# A minibinder against the UPF0102 protein HKN23_04185

The starting design was a 67-residue helical minibinder set against HKN23_04185, a UPF0102 protein from Verrucomicrobiae.

Target sequence: MPGLAQILFQKFDRTLTRAVSFPANFDELERGDRNRYIGDLGEQLAAKFLRHEGLAVLYRNYTAPRGGEVDIVCKDEAGTGLVFVEVKTRTSSDFNRPASAVDKEKRKLITKGGLSWLRELDHPDVIFRFDIVEVILTDGEPPKFTRIDNAFQLEGAYRY

Starting design: MTKKEKVQKILEEAVEAYREKGIDSISDKNLQRLKAMVILYFGLDFEPDDTKEEIVEKVVETVKENQ

Predicted complex (target, then binder):
Amino acid sequence: MPGLAQILFQKFDRTLTRAVSFPANFDELERGDRNRYIGDLGEQLAAKFLRHEGLAVLYRNYTAPRGGEVDIVCKDEAGTGLVFVEVKTRTSSDFNRPASAVDKEKRKLITKGGLSWLRELDHPDVIFRFDIVEVILTDGEPPKFTRIDNAFQLEGAYRY
Amino acid sequence: MTKKEKVQKILEEAVEAYREKGIDSISDKNLQRLKAMVILYFGLDFEPDDTKEEIVEKVVETVKENQ
């Protein structure tokens, strides 16, 4: 039977350690196309990063019927809690912006999305939190991840 | 009826619909909902690259094992 080290090696996703490779014409693309490419890649990499961190990815890109959104829904495999994740993707050229800032309106949308998702799952008896994952993408370099646990709290007006 | 029992019934109905109408009767949204229910209520794991068919087969097995 394979040993523990071999099992862990087989679970590793090399995508997290490989250099990212932007399209050769990346700098010639329209800004919207560049942003879409970066956002899509960042979200894919964040999901793989979260799995490597020991979370089960339950859903991606959830949009609530009456507004609200969640980029990634996870379950903490070490516990019974859920994690609603906002992914913030930057390139190295966006240096001086605070990595963890999520404005008040965005926090409302994420909260509304998380509560809507729980309602669709028939109100499971779980605790949950909101995290941010920042992904920094630099052409020719491995992606860099920063995870901010409990990035914001559910206020009393949005009780579950 | 407990939440787990209610979810078991939801899964059973989905399996019956699948058996009658085939895999194409399951929307991607509903597939992800069933997957999440199996994980949250029954503790089963899925592989990141499981196909739609493999996901449904695991749901079917979960229902069978908990009847």
């Amino acid at each position: 039977m394979p040993g523990l080290a071999q099992i862990l090696f087989q679970k590793f996703d090399r995508t997290l350690t490989r250099a990212v490779s932007f399209p050769a014409n990346f700098d010639e693309l329209e800004r919207g196309d560049r942003n879409r490419y970066i956002g899509d890649l960042g979200e894919q990499l964040a999901a793989k990063f979260l799995r490597h961190e020991g979370l089960a990815v339950l859903y991606r890109n959830y949009t609530a019927p009456r507004g609200g959104e969640v980029d990634i829904v996870c379950k903490d495999e070490a516990g019974t809690g859920l994690v609603f994740v906002e992914v913030k993707t930057r390139t190295s050229s966006d240096f001086n912006r605070p990595a963890s800032a999520v404005d008040k309106e965005k926090r409302k949308l994420i909260t509304k999305g998380g509560l809507s998702w729980l309602r669709e799952l028939d109100h499971p008896d779980v605790i949950f939190r909101f995290d941010i994952v920042e992904v920094i993408l630099t052409d020719g370099e491995p992606p860099k991840f920063t995870r901010i646990d409990n990035a914001f709290q559910l206020e009393g007006a949005y009780r579950y | 009826m407990t939440k787990k029992e209610k979810v078991q019934k939801i899964l059973e109905e989905a399996v019956e619909a699948y058996r009658e109408k085939g895999i194409d009767s399951i929307s991607d949204k509903n597939l992800q909902r069933l997957k999440a229910m199996v994980i949250l209520y029954f503790g089963l794991d899925f592989e990141p690259d499981d196909t739609k068919e493999e996901i449904v087969e695991k749901v079917v097995e979960t229902v069978k094992e908990n009847q």

The binder's second helix lay across a target strand bearing L58 and Y59 and a target helix bearing W117, E120 and L121. Its first helix reached the adjoining loop at D122 and H123.

All structures and outcomes here were computed, so statements about binding are predictions, not measurements. Each candidate was compared with its parent, the best design up to that point. Changes always refer to binder residues.

## Candidate 1

E16→K/T51→D altered a first-helix residue and a loop residue, neither in steady contact with the target. Predicted binding was about the same, and the parent stayed. The new residues also made no contact, although binder D45 came near the like-charged target E77.

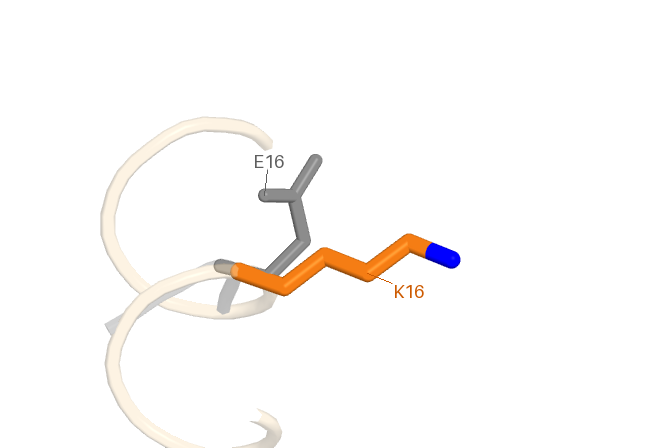
E16→K, with no target residue close enough to draw; close-ups show old side chains in gray, new ones in orange and target residues in blue. Throughout, dashed lines are the polar contacts of just the one model drawn; the discussion ignores those that don't recur across predictions.

## Candidate 2

K6→R/K29→N replaced two lysines that formed salt bridges, K6 with target D122 and K29 with target E120. The modelled interaction got stronger, and this became the parent. R6 kept the bridge to D122, N29 grazed target Y59, and binder Q32 gained a hydrogen bond to the backbone of target R60. The E120 bridge was evidently dispensable, and the helix may have settled better against the strand.

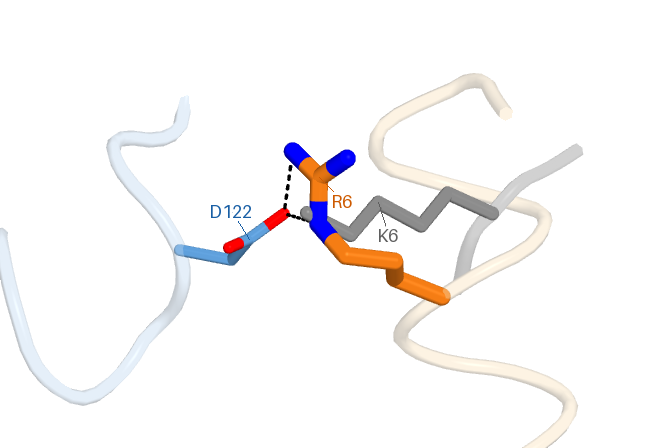
K6→R beside target D122.

## Candidate 3

K35→F/L40→Y put two aromatic rings on the second helix, where K35 had brushed target V57 and L40 had packed against L58, W117, L121 and P124. The predicted effect was strongly negative, and the pair was dropped. No reliable pose emerged. Tyrosine may have been too large and polar for the leucine's hydrophobic site, but the phenylalanine could equally have been responsible.

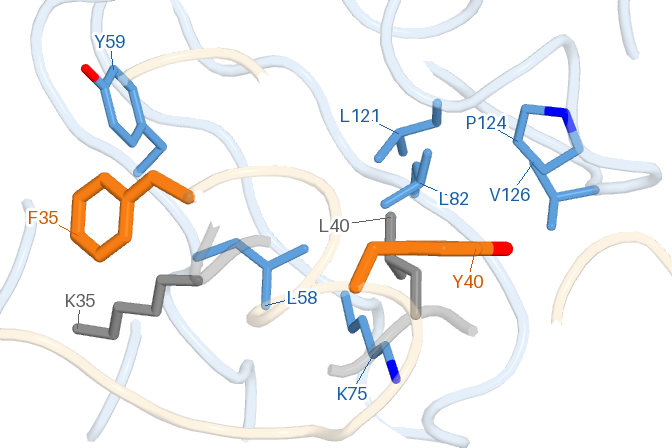
L40→Y and K35→F, with target residues including L58, K75, L121 and P124.

## Candidate 4

K3→H/V7→R/M37→Y/Y41→H reworked the side facing the target loop. K3 had engaged H123 and D125, V7 had grazed D122, and M37 had rested on L121. Y41 had packed on P124 and hydrogen-bonded to the backbone of L121 and D122.

The set was predicted to be harmless but no improvement, so the parent stayed. H3 lost contact and H41 kept only one of the backbone bonds, while R7 and Y37 both bonded to target D122. Gains and losses plausibly cancelled.

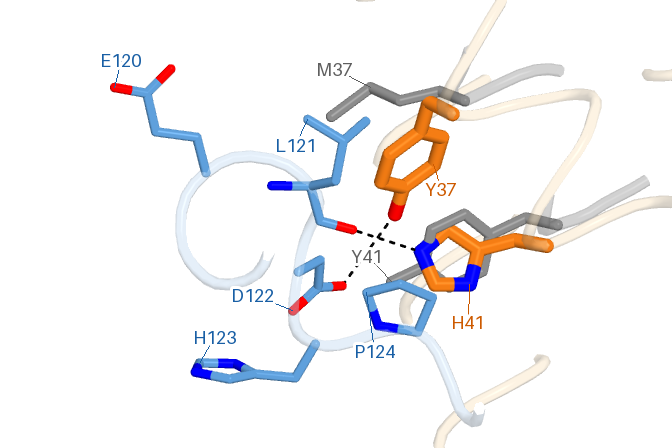
Y41→H and M37→Y beside target residues E120 to P124.

## Candidate 5

Q32→D/R33→E made two second-helix positions acidic. Q32 had packed on target Y59 and bonded to the R60 backbone, while R33 had lightly touched Y59, E120 and L121. Predicted binding was far weaker, and the candidate was discarded. The model found no dependable pose. Aspartate lacks glutamine's hydrogen-bond donor, and glutamate may have been repelled by target E120.

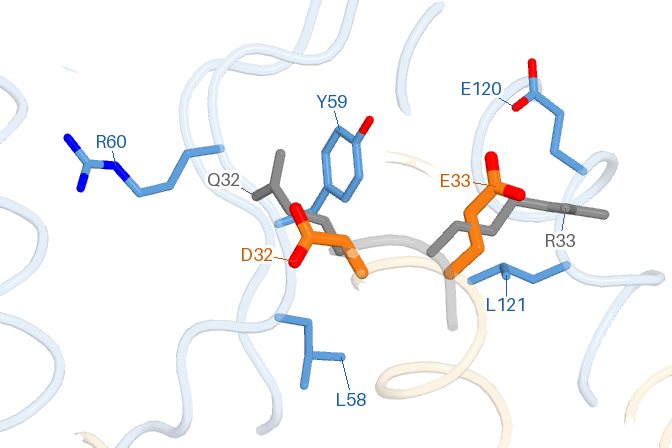
Q32→D and R33→E near target Y59, R60, E120 and L121.

## Candidate 6

R6→Q/Q32→I/Y41→D/E47→A replaced the partner of target D122, the link to Y59 and R60, the tyrosine against L121–P124, and a loop residue without contacts. The predicted effect was neutral, and the parent was kept. However, the binder sat differently: Q6 touched nothing, I32 packed on target L58 and K75, and D41 hydrogen-bonded to Y59. The tie therefore said little about whether the original pose could tolerate these changes.

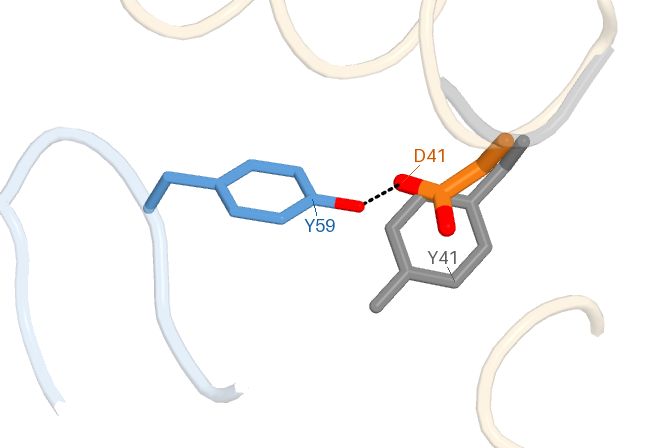
Y41→D near target Y59, with the old binder laid onto the new pose.

## Candidate 7

K3→S/N29→M/Q32→M/Y41→N altered the contacts with the target loop (K3 and Y41) and with the strand around Y59 (N29 and Q32). The modelled interaction got much weaker, and the changes were rejected. No trustworthy pose was found. Disturbing hydrogen bonds on both sides of the site may have left too little to orient the binder.

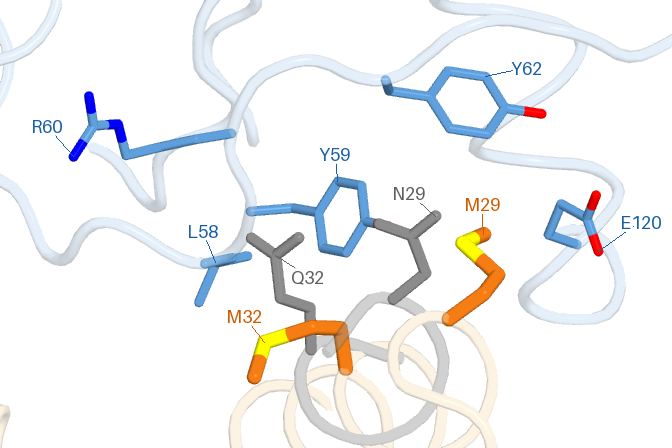
Q32→M and N29→M near target L58, Y59, R60, Y62 and E120.

## Candidate 8

R33→K/L44→K changed an arginine that skimmed target Y59, E120 and L121, and a loop leucine with no steady contact. Predicted binding was much stronger, making this the new parent. K33 made the same light contacts and K44 made none, so the contacts did not explain the gain. Unlike candidate 5, this one preserved a positive charge near E120.

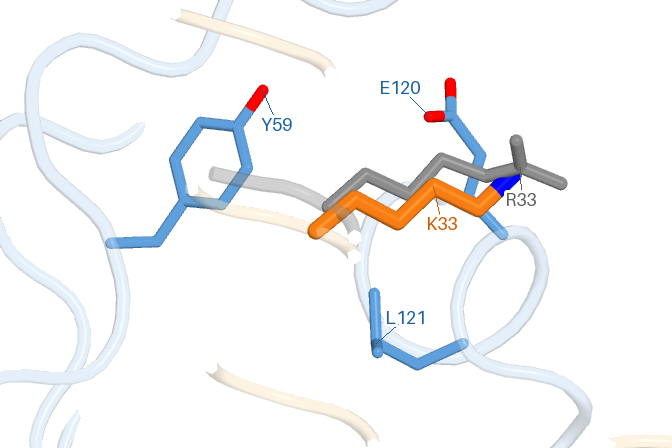
R33→K near target Y59, E120 and L121.

## Candidate 9

I10→V/E16→K/N30→E/D50→M involved four positions with no steady target contact, spread over two helices and a loop. The set was predicted to be helpful and was carried forward. The new residues still made no contact, but binder L40 added packing against target L121, perhaps through a small shift of the helix. E16→K had also appeared in candidate 1, without a net benefit.

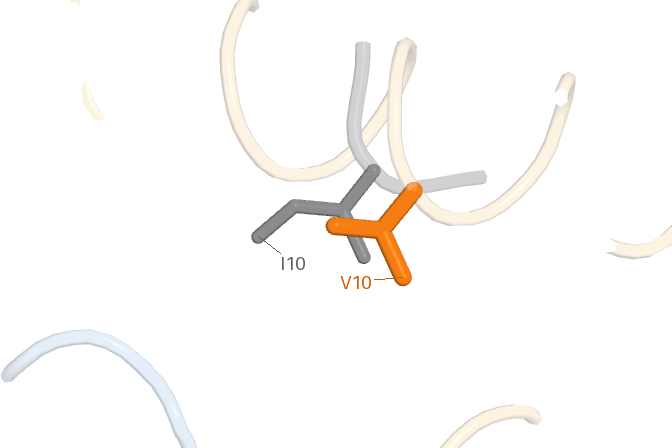
I10→V, with no target residue close enough to draw.

## Candidate 10

K35→F/M37→I/L40→A/F46→E changed the lysine beside target V57, the methionine on L121, the leucine among L58, K75, W117, L121 and P124, and a loop phenylalanine without contacts. The predicted effect was severely negative, and the parent stood. No credible pose remained. Alanine probably could not fill the leucine's site, although K35→F, shared with candidate 3, was also a suspect.

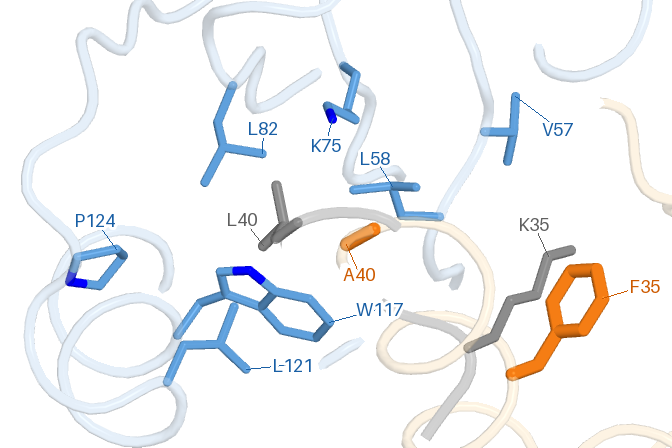
L40→A and K35→F, with target residues including V57, L58, W117 and L121.

## Candidate 11

R6→K/N29→K restored the starting lysines in place of the arginine bridging to target D122 and the asparagine grazing Y59. Predicted binding became far weaker, so the reversal was not kept. K6 only brushed D122, K29 did not recover its bridge to E120, and binder L40 lost target L121. Arginine's broad charged group may hold D122 more reliably, though the two positions were never changed separately.

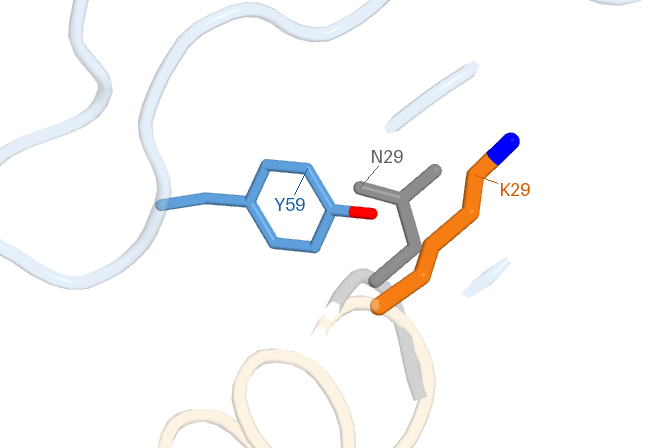
N29→K beside target Y59.

## Candidate 12

V38→S/V56→M replaced valines in the second and third helices, neither in steady contact with the target. The modelled interaction got stronger, and the candidate became the parent. The new side chains made no contacts, but others shifted. Binder K33 packed on target L121 as L40 left it, K35 hydrogen-bonded to the V57 backbone, and D49 formed a salt bridge with K48. Repacking within the binder may have adjusted how it met the target.

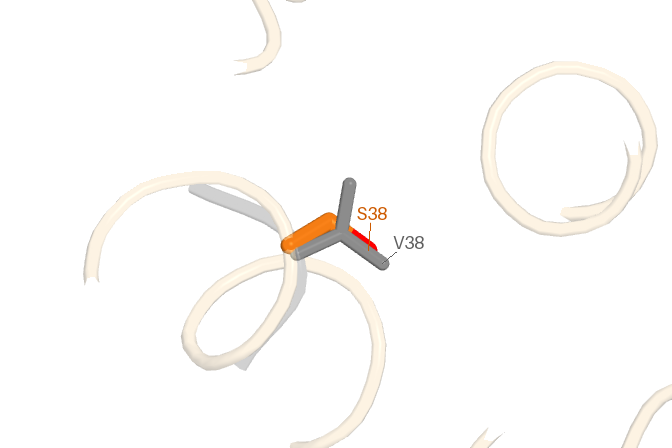
V38→S, with no target residue close enough to draw.

## Candidate 13

K35→A/L40→I replaced the lysine bonded to target V57 and the leucine packed against L58, K75, W117 and P124. The pair was predicted to be harmful and was set aside. A35 made no contact, and I40 kept all its neighbours except K75. Also lost were binder N29's backbone bond to target Y59, K33's packing on L121 and D49's bridge to K48. The missing lysine bond or isoleucine's different branching may have unsettled the helix.

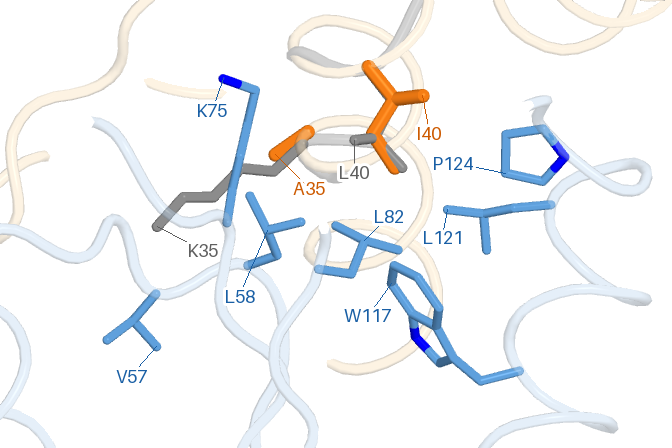
L40→I and K35→A, with target residues including V57, L58, K75 and W117.

## Candidate 14

Q8→L/E47→P changed a first-helix residue and a loop residue, neither holding the target. Predicted binding was essentially unchanged, and the parent remained. Neither replacement made contact, and neighbouring binder P48 lost its packing on target R51, suggesting that this contact contributed little.

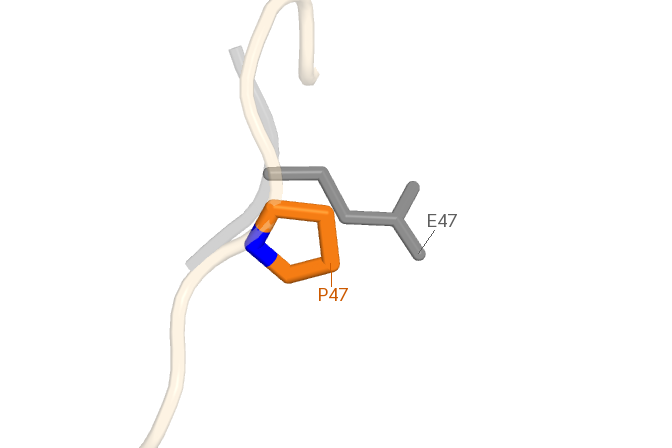
E47→P, with no target residue close enough to draw.

## Candidate 15

A14→G/K52→R altered the first and third helices at positions without steady target contact. The modelled interaction got weaker, and the pair was dropped. Both positions stayed clear of the target, but binder K33 lost its packing on L121. Glycine tends to destabilize helices and may have loosened the scaffold.

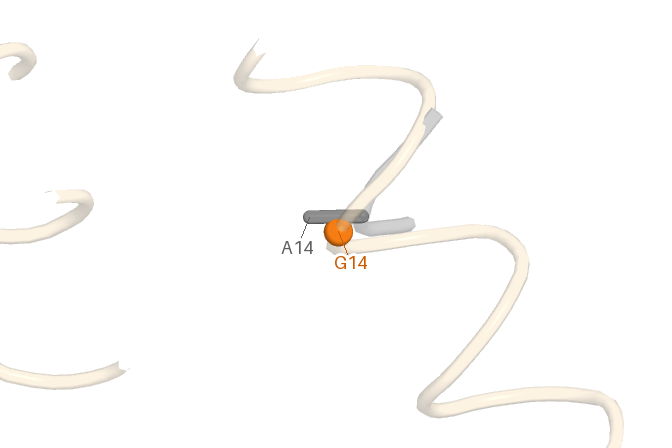
A14→G, with no target residue close enough to draw.

## Candidate 16

R19→K/K52→R swapped basic residues in the first and third helices, again without steady target contacts. The pair was predicted to be harmless, with no gain, and the parent stayed. Neither new residue made contact, and binder D49 lost its bridge to target K48 at no apparent cost. The tolerance of K52→R here pointed to A14→G as the likelier cause of the previous result.

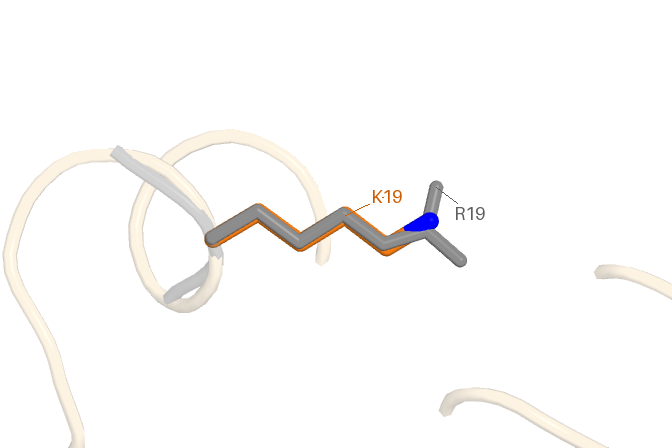
R19→K, with no target residue close enough to draw.

## The final design and what the target favored

Candidate 12 was the best overall, combining the changes of candidates 2, 8, 9 and 12. Its interface was modelled with confidence, and its predicted binding was far stronger than the starting design's.

Final design: MTKKERVQKVLEEAVKAYREKGIDSISDNELQKLKAMSILYFGKDFEPDMTKEEIMEKVVETVKENQ

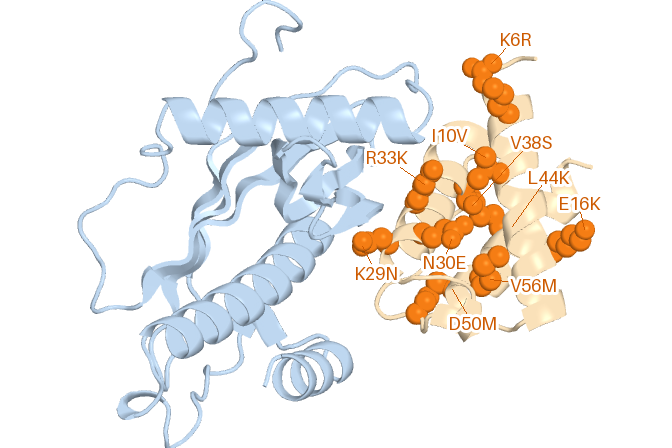
The final complex, with the target in pale blue, the binder in pale orange and side chains that differ from the start as orange spheres.

The predictions favored a hydrophobic face on the binder's second helix, with L40 among target L58, K75, W117 and P124, flanked by A36 on W117, M37 on L121 and I39 on L58. Hydrogen bonds to the target backbone framed this patch: binder K35 to V57, Q32 to R60, Y41 to L121 and D122, and K3 to H123. Arginine at position 6, facing target D122, together with asparagine at 29 was preferred over two lysines, and the best design carried lysine at 33, near E120. Changes without direct contacts also brought predicted gains, whereas the binder loop's contacts with target K48 and R51 appeared expendable.

Because changes always came in groups, the cautions apply to combinations. The predictions argued against replacing K35 and L40 together, making positions 32 and 33 acidic, and probably placing glycine at position 14. Stripping hydrogen bonds from both sides of the patch at once was also best avoided, since the modelled pose then shifted or was lost.